# Nanobody variants against galactosamine 6-phosphate isomerase AgaI

The target is bacterial galactosamine 6-phosphate isomerase AgaI: MKIEQLDNYEAMSRRGAEILFNEISNNPYANICLATGESPRRMYELLVEMIHVNQLDVSHLTFTKLDEWCGLNAKDDSTCEWFIRHYVLEPLNIKEEQLISFNNEAADTECEAKRIHDLIDMHPIDCCILGLGKNGHLGLNEPADELIPDAHVIQLDELSKHHGMLKGKKVEQGITLGLSELLNAKKILMLISGSGKAEILQRLMSKKVSTALPASFLWLHNDVACLINKEMK

The starting nanobody, numbered sequentially along its chain, is: QLQLVESGGGLVQPGGSLRLSCEASGFISDDYNYGWYRQAPGKQRELVAFITDDGAKLIADSVKGRFTISRDNAKNTVYLQMNSLRPEDTAIYYCAANLGRRINDYDYWGKGTPVTVSS

The two are predicted to dock like this:
């Protein structure tokens, strides 16, 4: 894990955008897995600007949605689908065939997890964007005695049910890529920003791999860029 | 070089149990991570269970609650306890290892042990 500490959120976001722009420039057929939330939001805006200014061709990229809240309409601004479309896909005119995404309203969520697992197995992630959860989760891979390696459905705990992105909506299930798909990515870019992350970051830096801290599995990966906003409290 | 030898496979009836063993020899280290993989005819090899040098475990959803991975560093052996076996568990089971902080690139593979679950 290569760790860089940046002065503030804007500096962290610009550095992340530079790294991701270079990955795309060097591999215009890349499969890029997109996390959502505040940590990557500004980085995505800066990346879109860099792509436009440099007229970089993105028509051969694939984008993969990391996780999703089950049962909400994809146009609901609380969803991960809305987020990635708003900040990345629409500004870049990404076509539907370029998107690997969990169906927000899949009738059989277990079948949907299997479908996405099979697609990612055929088209592995080249660059995976991740944020660090307050309890050390990655995507919706929550602390547990054992973790499920492949894409799967989870029952949301009370903290996750009240995630700020949900804006008070009640969601009982989520769906996520598993640690096996994430760790099989060629490169991982993790952004650590926002309040309440300092304690979990300190535990992560012990380098002990544990299912009680899902993010600790990133120590098993040979190409992780970890960007830390120094203004994080 | 590290060598991995699987044993404990065989024919078993549905609902039965098997315990697979993977014995490591040669250049031994407690820093190895181990995985059990399986491959059914005409299918891709899939991860069944994985255990880190620290003892952290991944278990495939399809076998969660039925299979348990463990390691005994004193014996340089990794186990896969397989309970409540089903016909869809029929496959060749492979042990794999990597050294330390490289999960995406397994350095060593066993030759596999076949498991058949049939009436």
């Amino acid at each position: 894990m290569k760790i860089e500490q940046l002065d503030n959120y804007e500096a962290m976001s610009r550095r992340g955008a530079e790294i991701l722009f270079n990955e795309i420039s060097n591999n215009p057929y890349a499969n890029i897995c997109l996390a959502t939330g505040e940590s990557p939001r500004r980085m995505y805006e800066l990346l879109v600007e860099m792509i436009h200014v440099n007229q970089l061709d993105v028509s051969h990229l694939t984008f993969t949605k990391l996780d999703e809240w089950c049962g909400l309409n994809a146009k609901d601004d609380s969803t991960c689908e809305w987020f990635i479309r708003h900040y990345v896909l629409e500004p870049l005119n990404i076509k539907e065939e370029q998107l690997i995404s969990f169906n927000n309203e899949a009738a059989d969520t277990e079948c949907e997890a299997k479908r996405i697992h099979d697609l990612i197995d055929m088209h592995p992630i080249d660059c995976c964007i991740l944020g660090l959860g307050k309890n050390g989760h990655l995507g919706l891979n929550e602390p547990a005695d054992e973790l499920i390696p492949d894409a799967h459905v989870i029952q949301l705990d009370e903290l996750s049910k009240h995630h700020g992105m949900l804006k008070g909506k009640k969601v009982e299930q989520g769906i996520t890529l598993g640690l096996s798909e994430l760790l099989n990515a060629k490169k991982i870019l993790m952004l650590i920003s926002g309040s309440g992350k300092a304690e979990i970051l300190q535990r992560l830096m012990s380098k002990k791999v544990s299912t009680a801290l899902p993010a600790s599995f990133l120590w098993l990966h040979n190409d992780v860029a970890c960007l830390i906003n120094k203004e994080m409290k | 070089q590290l060598q991995l030898v699987e044993s404990g496979g065989g024919l078993v009836q549905p609902g039965g149990s098997l315990r697979l063993s993977c014995e490591a020899s040669g250049f031994i280290s407690d820093d190895y991570n181990y995985g059990w993989y399986r491959q059914a005819p005409g299918k891709q090899r899939e991860l069944v269970a994985f255990i880190t040098d620290d003892g952290a475990k991944l278990i495939a959803d399809s076998v969660k609650g039925r299979f348990t991975i463990s390691r005994d560093n004193a014996k340089n052996t990794v186990y896969l306890q397989m309970n409540s076996l089903r016909p869809e568990d029929t496959a060749i089971y492979y042990c794999a290892a990597n050294l330390g902080r490289r999960i995406n690139d397994y350095d060593y593979w066993g030759k596999g042990t076949p498991v058949t679950v049939s009436s």

All structures and binding effects here are computed predictions, not measurements.

## R101E

The starting nanobody is the first template. Its CDR3 residue R101, here changed to glutamate, hydrogen-bonds to the backbone of target K207 and rests against target W219. The R101E variant shows greatly reduced predicted binding, and the binder can no longer be placed reliably. Glutamate reverses the charge and cannot donate a side-chain hydrogen bond, either of which could explain the loss.

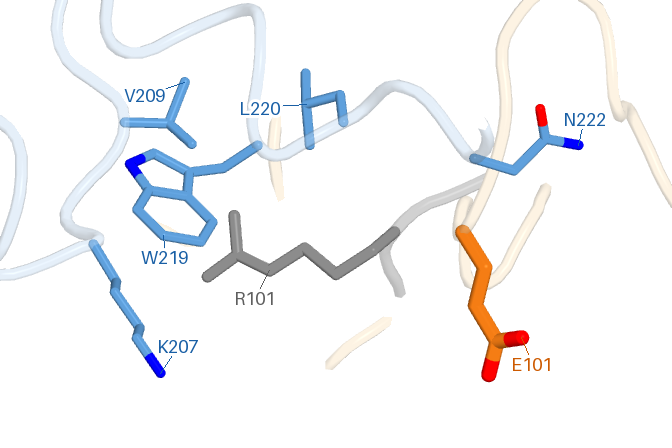
R101E laid onto the template's pose, with the old side chain gray, the new one orange, and target K207, V209, W219, L220 and N222 blue. The close-ups each come from a single predicted structure, whose polar contacts are dashed; the discussion ignores those that don't recur across predictions.

## R101W

Tryptophan replaces the same arginine, which spans target K207 and W219. Against the target, the R101W variant is predicted to perform far worse than the template. No dependable binding geometry emerges. A rigid indole offers ample surface, but probably cannot reproduce the reach of a flexible chain with a charged tip.

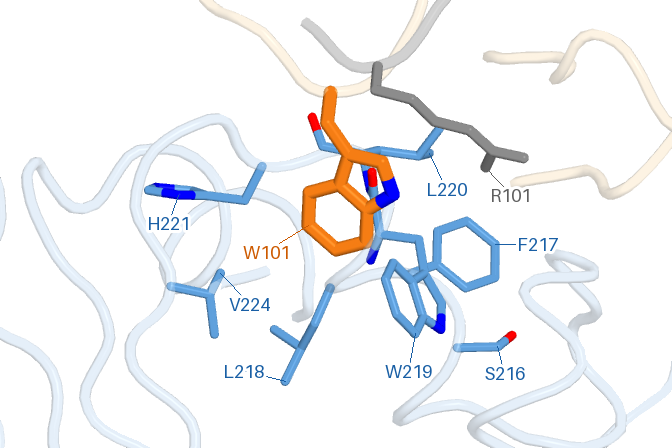
R101W superposed on the template's pose, among target residues including F217, W219, L220 and H221.

## R101L

Leucine takes the place of binder R101 beside target W219 and the K207 backbone. If R101L is applied, binding is expected to fall sharply. The complex is too uncertain to assign contacts, but the result suggests that aliphatic packing alone cannot substitute for arginine's length and polar end.

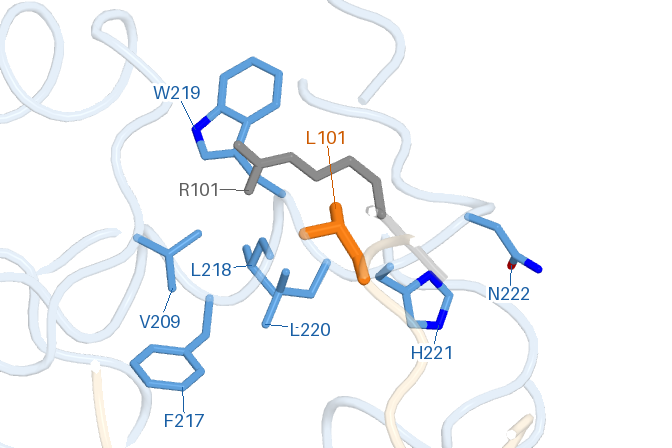
R101L overlaid on the template's pose, near target V209, F217, W219 and L220.

## I28T

In CDR1, binder I28 has no consistent contact with the target and becomes the smaller, more polar threonine. The modelled interface after I28T is plausibly more stable, and this variant becomes the template.

T28 makes no lasting contact either, but in CDR3, R101 gains packing against target L220 and R102 forms a main-chain hydrogen bond with that residue's backbone. The edit may act indirectly on how the loops settle, although the contacts do not show how.

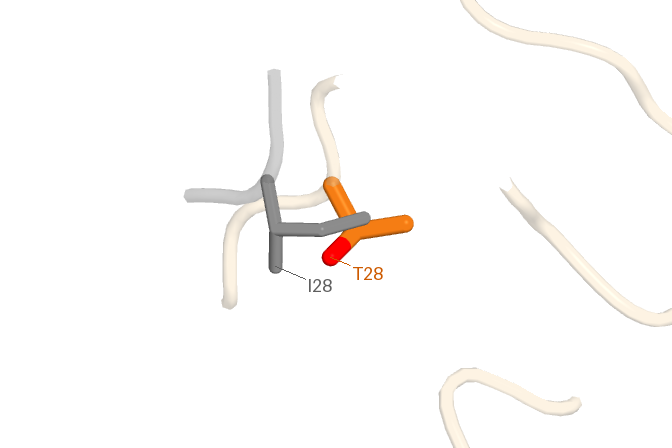
I28T, with no target residue near enough to draw.

## I59H

Binder I59, in CDR2, lies against target E146 and shares a backbone-to-backbone hydrogen bond with target L147. Swapping in histidine leaves a much weaker predicted binder, with no trustworthy placement on the target. Isoleucine's β-branched side chain favors an extended backbone, so replacing it may loosen the pairing with L147 as well as the local packing.

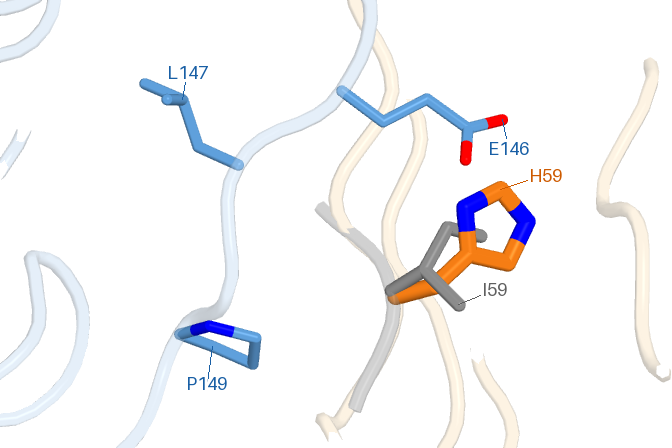
I59H set onto the template's pose beside target E146, L147 and P149.

## R101D

In the template carrying I28T, binder R101 leans on target L220, and this edit makes it aspartate. The R101D variant shows a large drop in predicted binding. Its position on the target is unresolved. Since acidic, aromatic and aliphatic replacements all fare badly, charge reversal is unlikely to be the whole explanation; the site seems to favor arginine's combination of reach, positive charge and hydrogen-bond donors.

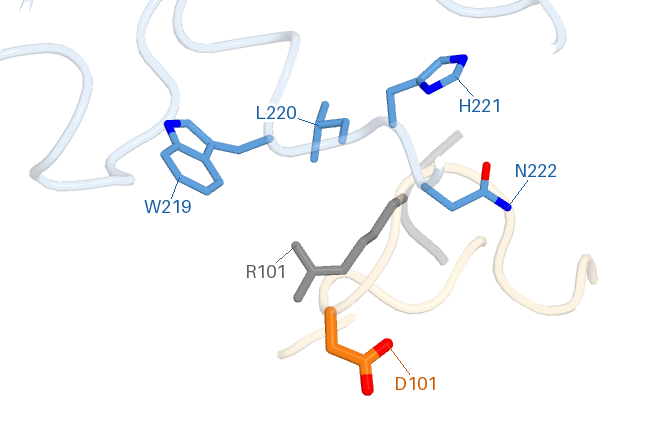
R101D laid onto the template's pose, with target W219, L220, H221 and N222.

## D53S

Binder D53, a CDR2 residue with no persistent target partner, becomes serine. The D53S variant is predicted to perform better than the template, and the edit is carried forward with I28T.

S53 also lacks a regular partner, and binder N104 loses a hydrogen bond to the backbone of target S180, so the contacts do not explain the gain. Removing a negative charge next to binder D54 might ease repulsion within the loop.

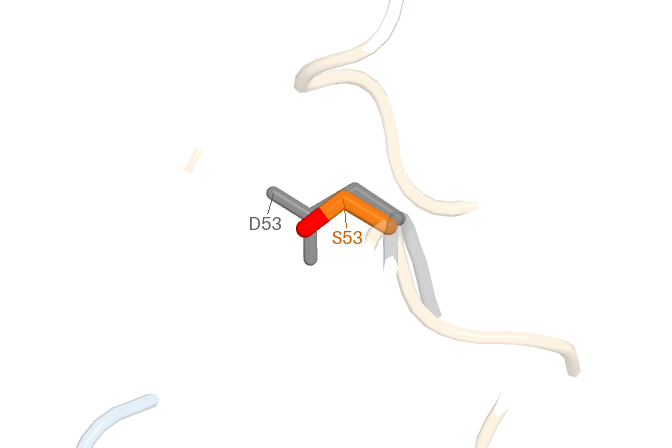
D53S, with no target residue within drawing distance.

## L58W

Binder L58 in CDR2 nestles against target L147, P149 and F217. If it is changed to tryptophan, binding is expected to go down steeply. The variant has no reliable docked arrangement. Leucine probably fits this hydrophobic patch closely, leaving too little room for a double ring.

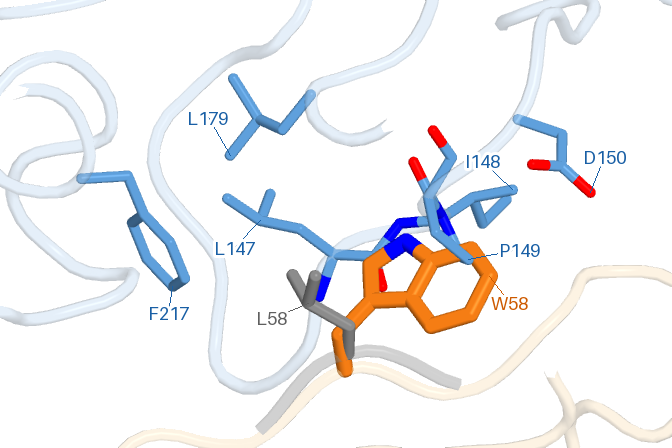
L58W superposed on the template's pose, near target L147, P149, L179 and F217.

## G100F

Phenylalanine replaces binder G100, a CDR3 residue that only grazes target L220. The modelled interface after G100F is plausibly less stable, so glycine stays.

F100 merely brushes target L220 and N222. Meanwhile, binder R102 gains packing against target N184 but loses its backbone hydrogen bond with L220. Glycine's conformational freedom may allow a loop shape that supports this bond, and the added ring appears to give little in return.

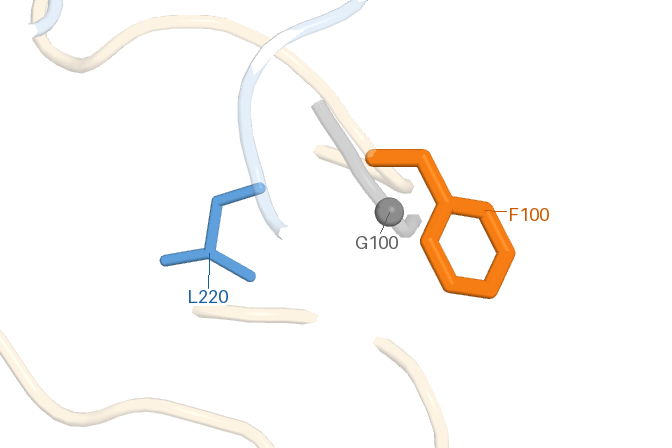
G100F beside target L220.

## I59Y

Tyrosine is placed at binder position 59, where isoleucine contacts target E146 and pairs with the L147 backbone. With I59Y swapped in, the nanobody ends up a far weaker binder in the prediction. It adopts a different pose, in which Y59 has no sustained target contact. As with histidine, a ring seems unable to preserve the geometry that isoleucine supports, even though the backbone atoms needed for pairing remain.

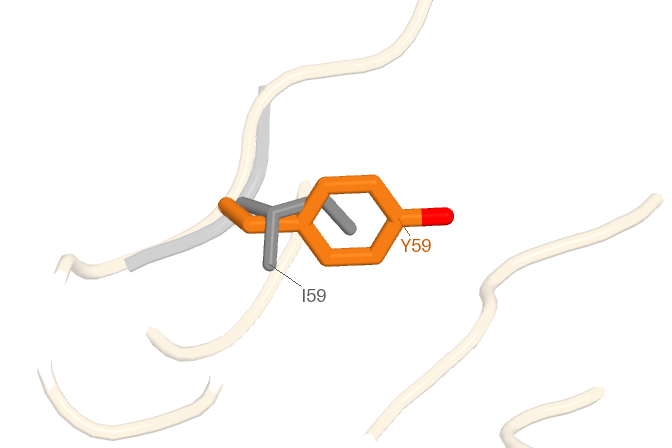
I59Y, with the template laid onto the variant's pose and no target residue close enough to show.

## L58F

Binder L58, seated on target L147, P149 and F217, becomes phenylalanine. The L58F variant shows severely reduced computed binding, and its orientation on the target is uncertain. Together with L58W, this suggests that hydrophobicity is not enough: the patch appears to suit a compact, branched side chain better than a larger, flat one.

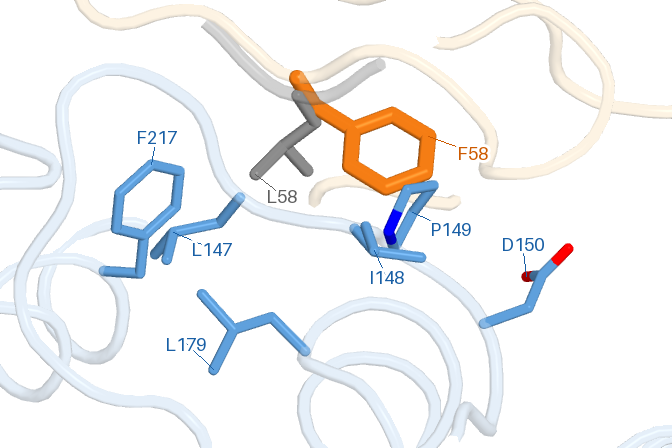
L58F overlaid on the template's pose, near target L147, P149, L179 and F217.

## T52K

Binder T52 in CDR2 makes only glancing contact with target V209, F217 and L220, and is changed to lysine. Against the target, T52K is predicted to perform much worse than the template. No convincing complex forms in the model. A long, charged side chain probably crowds these nonpolar neighbors or pays to shed its water, so light contact need not mean spare room.

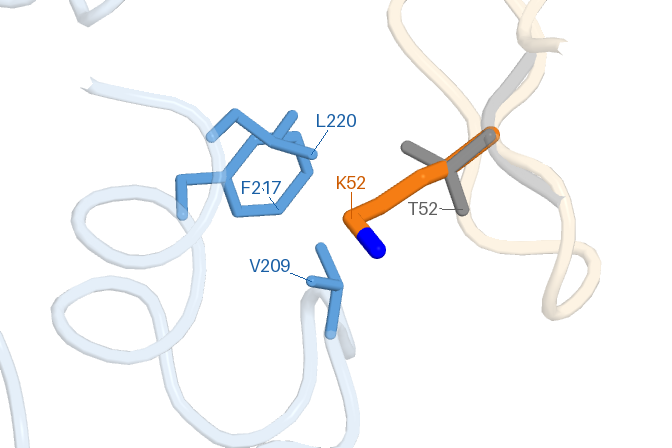
T52K set onto the template's pose beside target V209, F217 and L220.

## D54F

Binder D54, also in CDR2, hydrogen-bonds to the backbone of target V209. If phenylalanine replaces it, predicted binding drops by a wide margin. The new contacts cannot be assigned with confidence. A phenyl ring cannot accept a backbone hydrogen bond as a carboxylate does, so the edit likely removes a polar anchor while adding bulk.

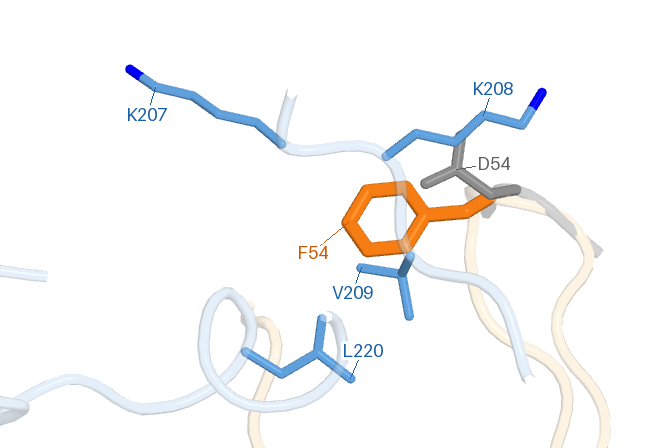
D54F laid onto the template's pose, with target K207, K208, V209 and L220.

## N104Y

In the current template, CDR3 residue N104 just reaches target N184, and the edit turns it into tyrosine. The computed interface after N104Y is plausibly less stable, and the template is unchanged. Y104 does pack against N184, so the added contact does not account for the outcome. A small polar amide may simply suit this polar neighbor better.

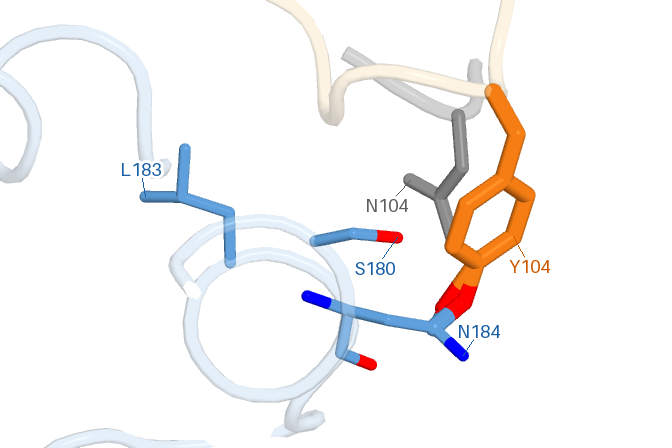
N104Y with target S180, L183 and N184.

## I103F

Binder I103 in CDR3 sits against the helical target residues S180 and L183. Swapping in phenylalanine yields a stronger predicted binder, which becomes the template.

F103 keeps both contacts and adds a backbone-to-backbone hydrogen bond with target L220, a bond that I103 also makes in the starting design. Elsewhere, binder D54 gains packing against target K208, and binder R101 against target W219. The larger ring may fill the space beside the helix more fully and help seat both loops.

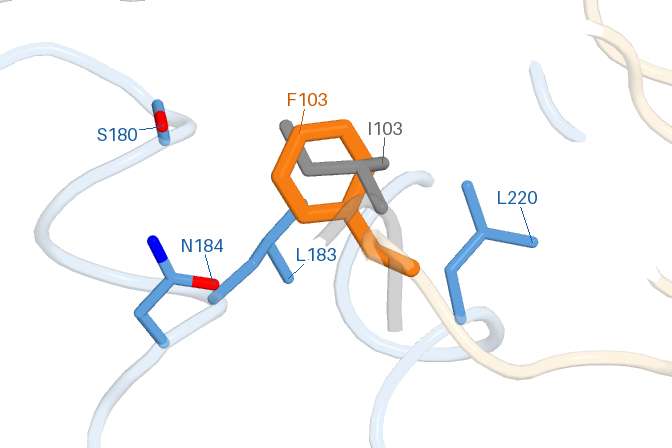
I103F with target S180, L183, N184 and L220.

## I28T+D53S+I103F

The best design overall carries I28T+D53S+I103F. It is predicted to bind far better than the starting nanobody, and its interface is modelled with confidence.

Its sequence is: QLQLVESGGGLVQPGGSLRLSCEASGFTSDDYNYGWYRQAPGKQRELVAFITSDGAKLIADSVKGRFTISRDNAKNTVYLQMNSLRPEDTAIYYCAANLGRRFNDYDYWGKGTPVTVSS

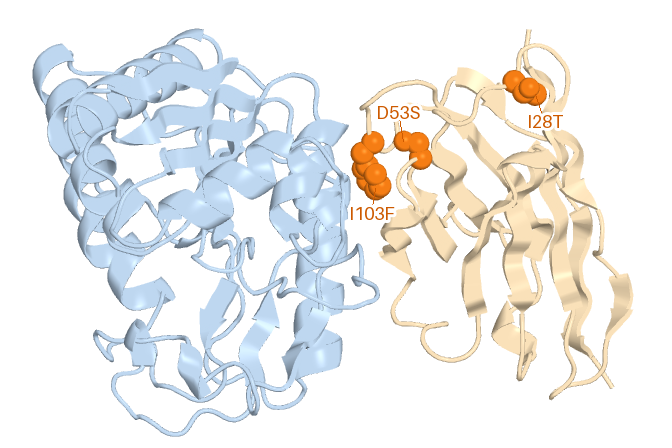
The whole final complex, with the target pale blue, the binder pale orange and the side chains of I28T+D53S+I103F as orange spheres.

The predictions favor a binder that holds AgaI mainly through CDR2 and CDR3. In CDR2, K57 and I59 pair with the backbone of target L147, and isoleucine is preferred at 59. A leucine at 58 covers target L147, P149 and F217, the small A56 fits against target V209, S210 and F217, and an aspartate at 54 bonds to the V209 backbone. Framework residues L47, D61 and K64 add packing around target I148 and P149, although D61 lies near the like charge of target E110.

In CDR3, the favored residues are an arginine at 101, which engages target K207, W219, L220 and H221, and a phenylalanine at 103 against target S180 and L183. A flexible glycine at 100 and an asparagine at 104, hydrogen-bonded to target N184, complete the loop's preferences. Away from direct contact, the small, neutral, polar T28 and S53 are preferred.

The predictions argue against replacing binder R101, putting lysine at 52, or introducing aromatic rings at 54, 58, 59, 100 or 104. Among the positions tested, they reward added bulk only at 103.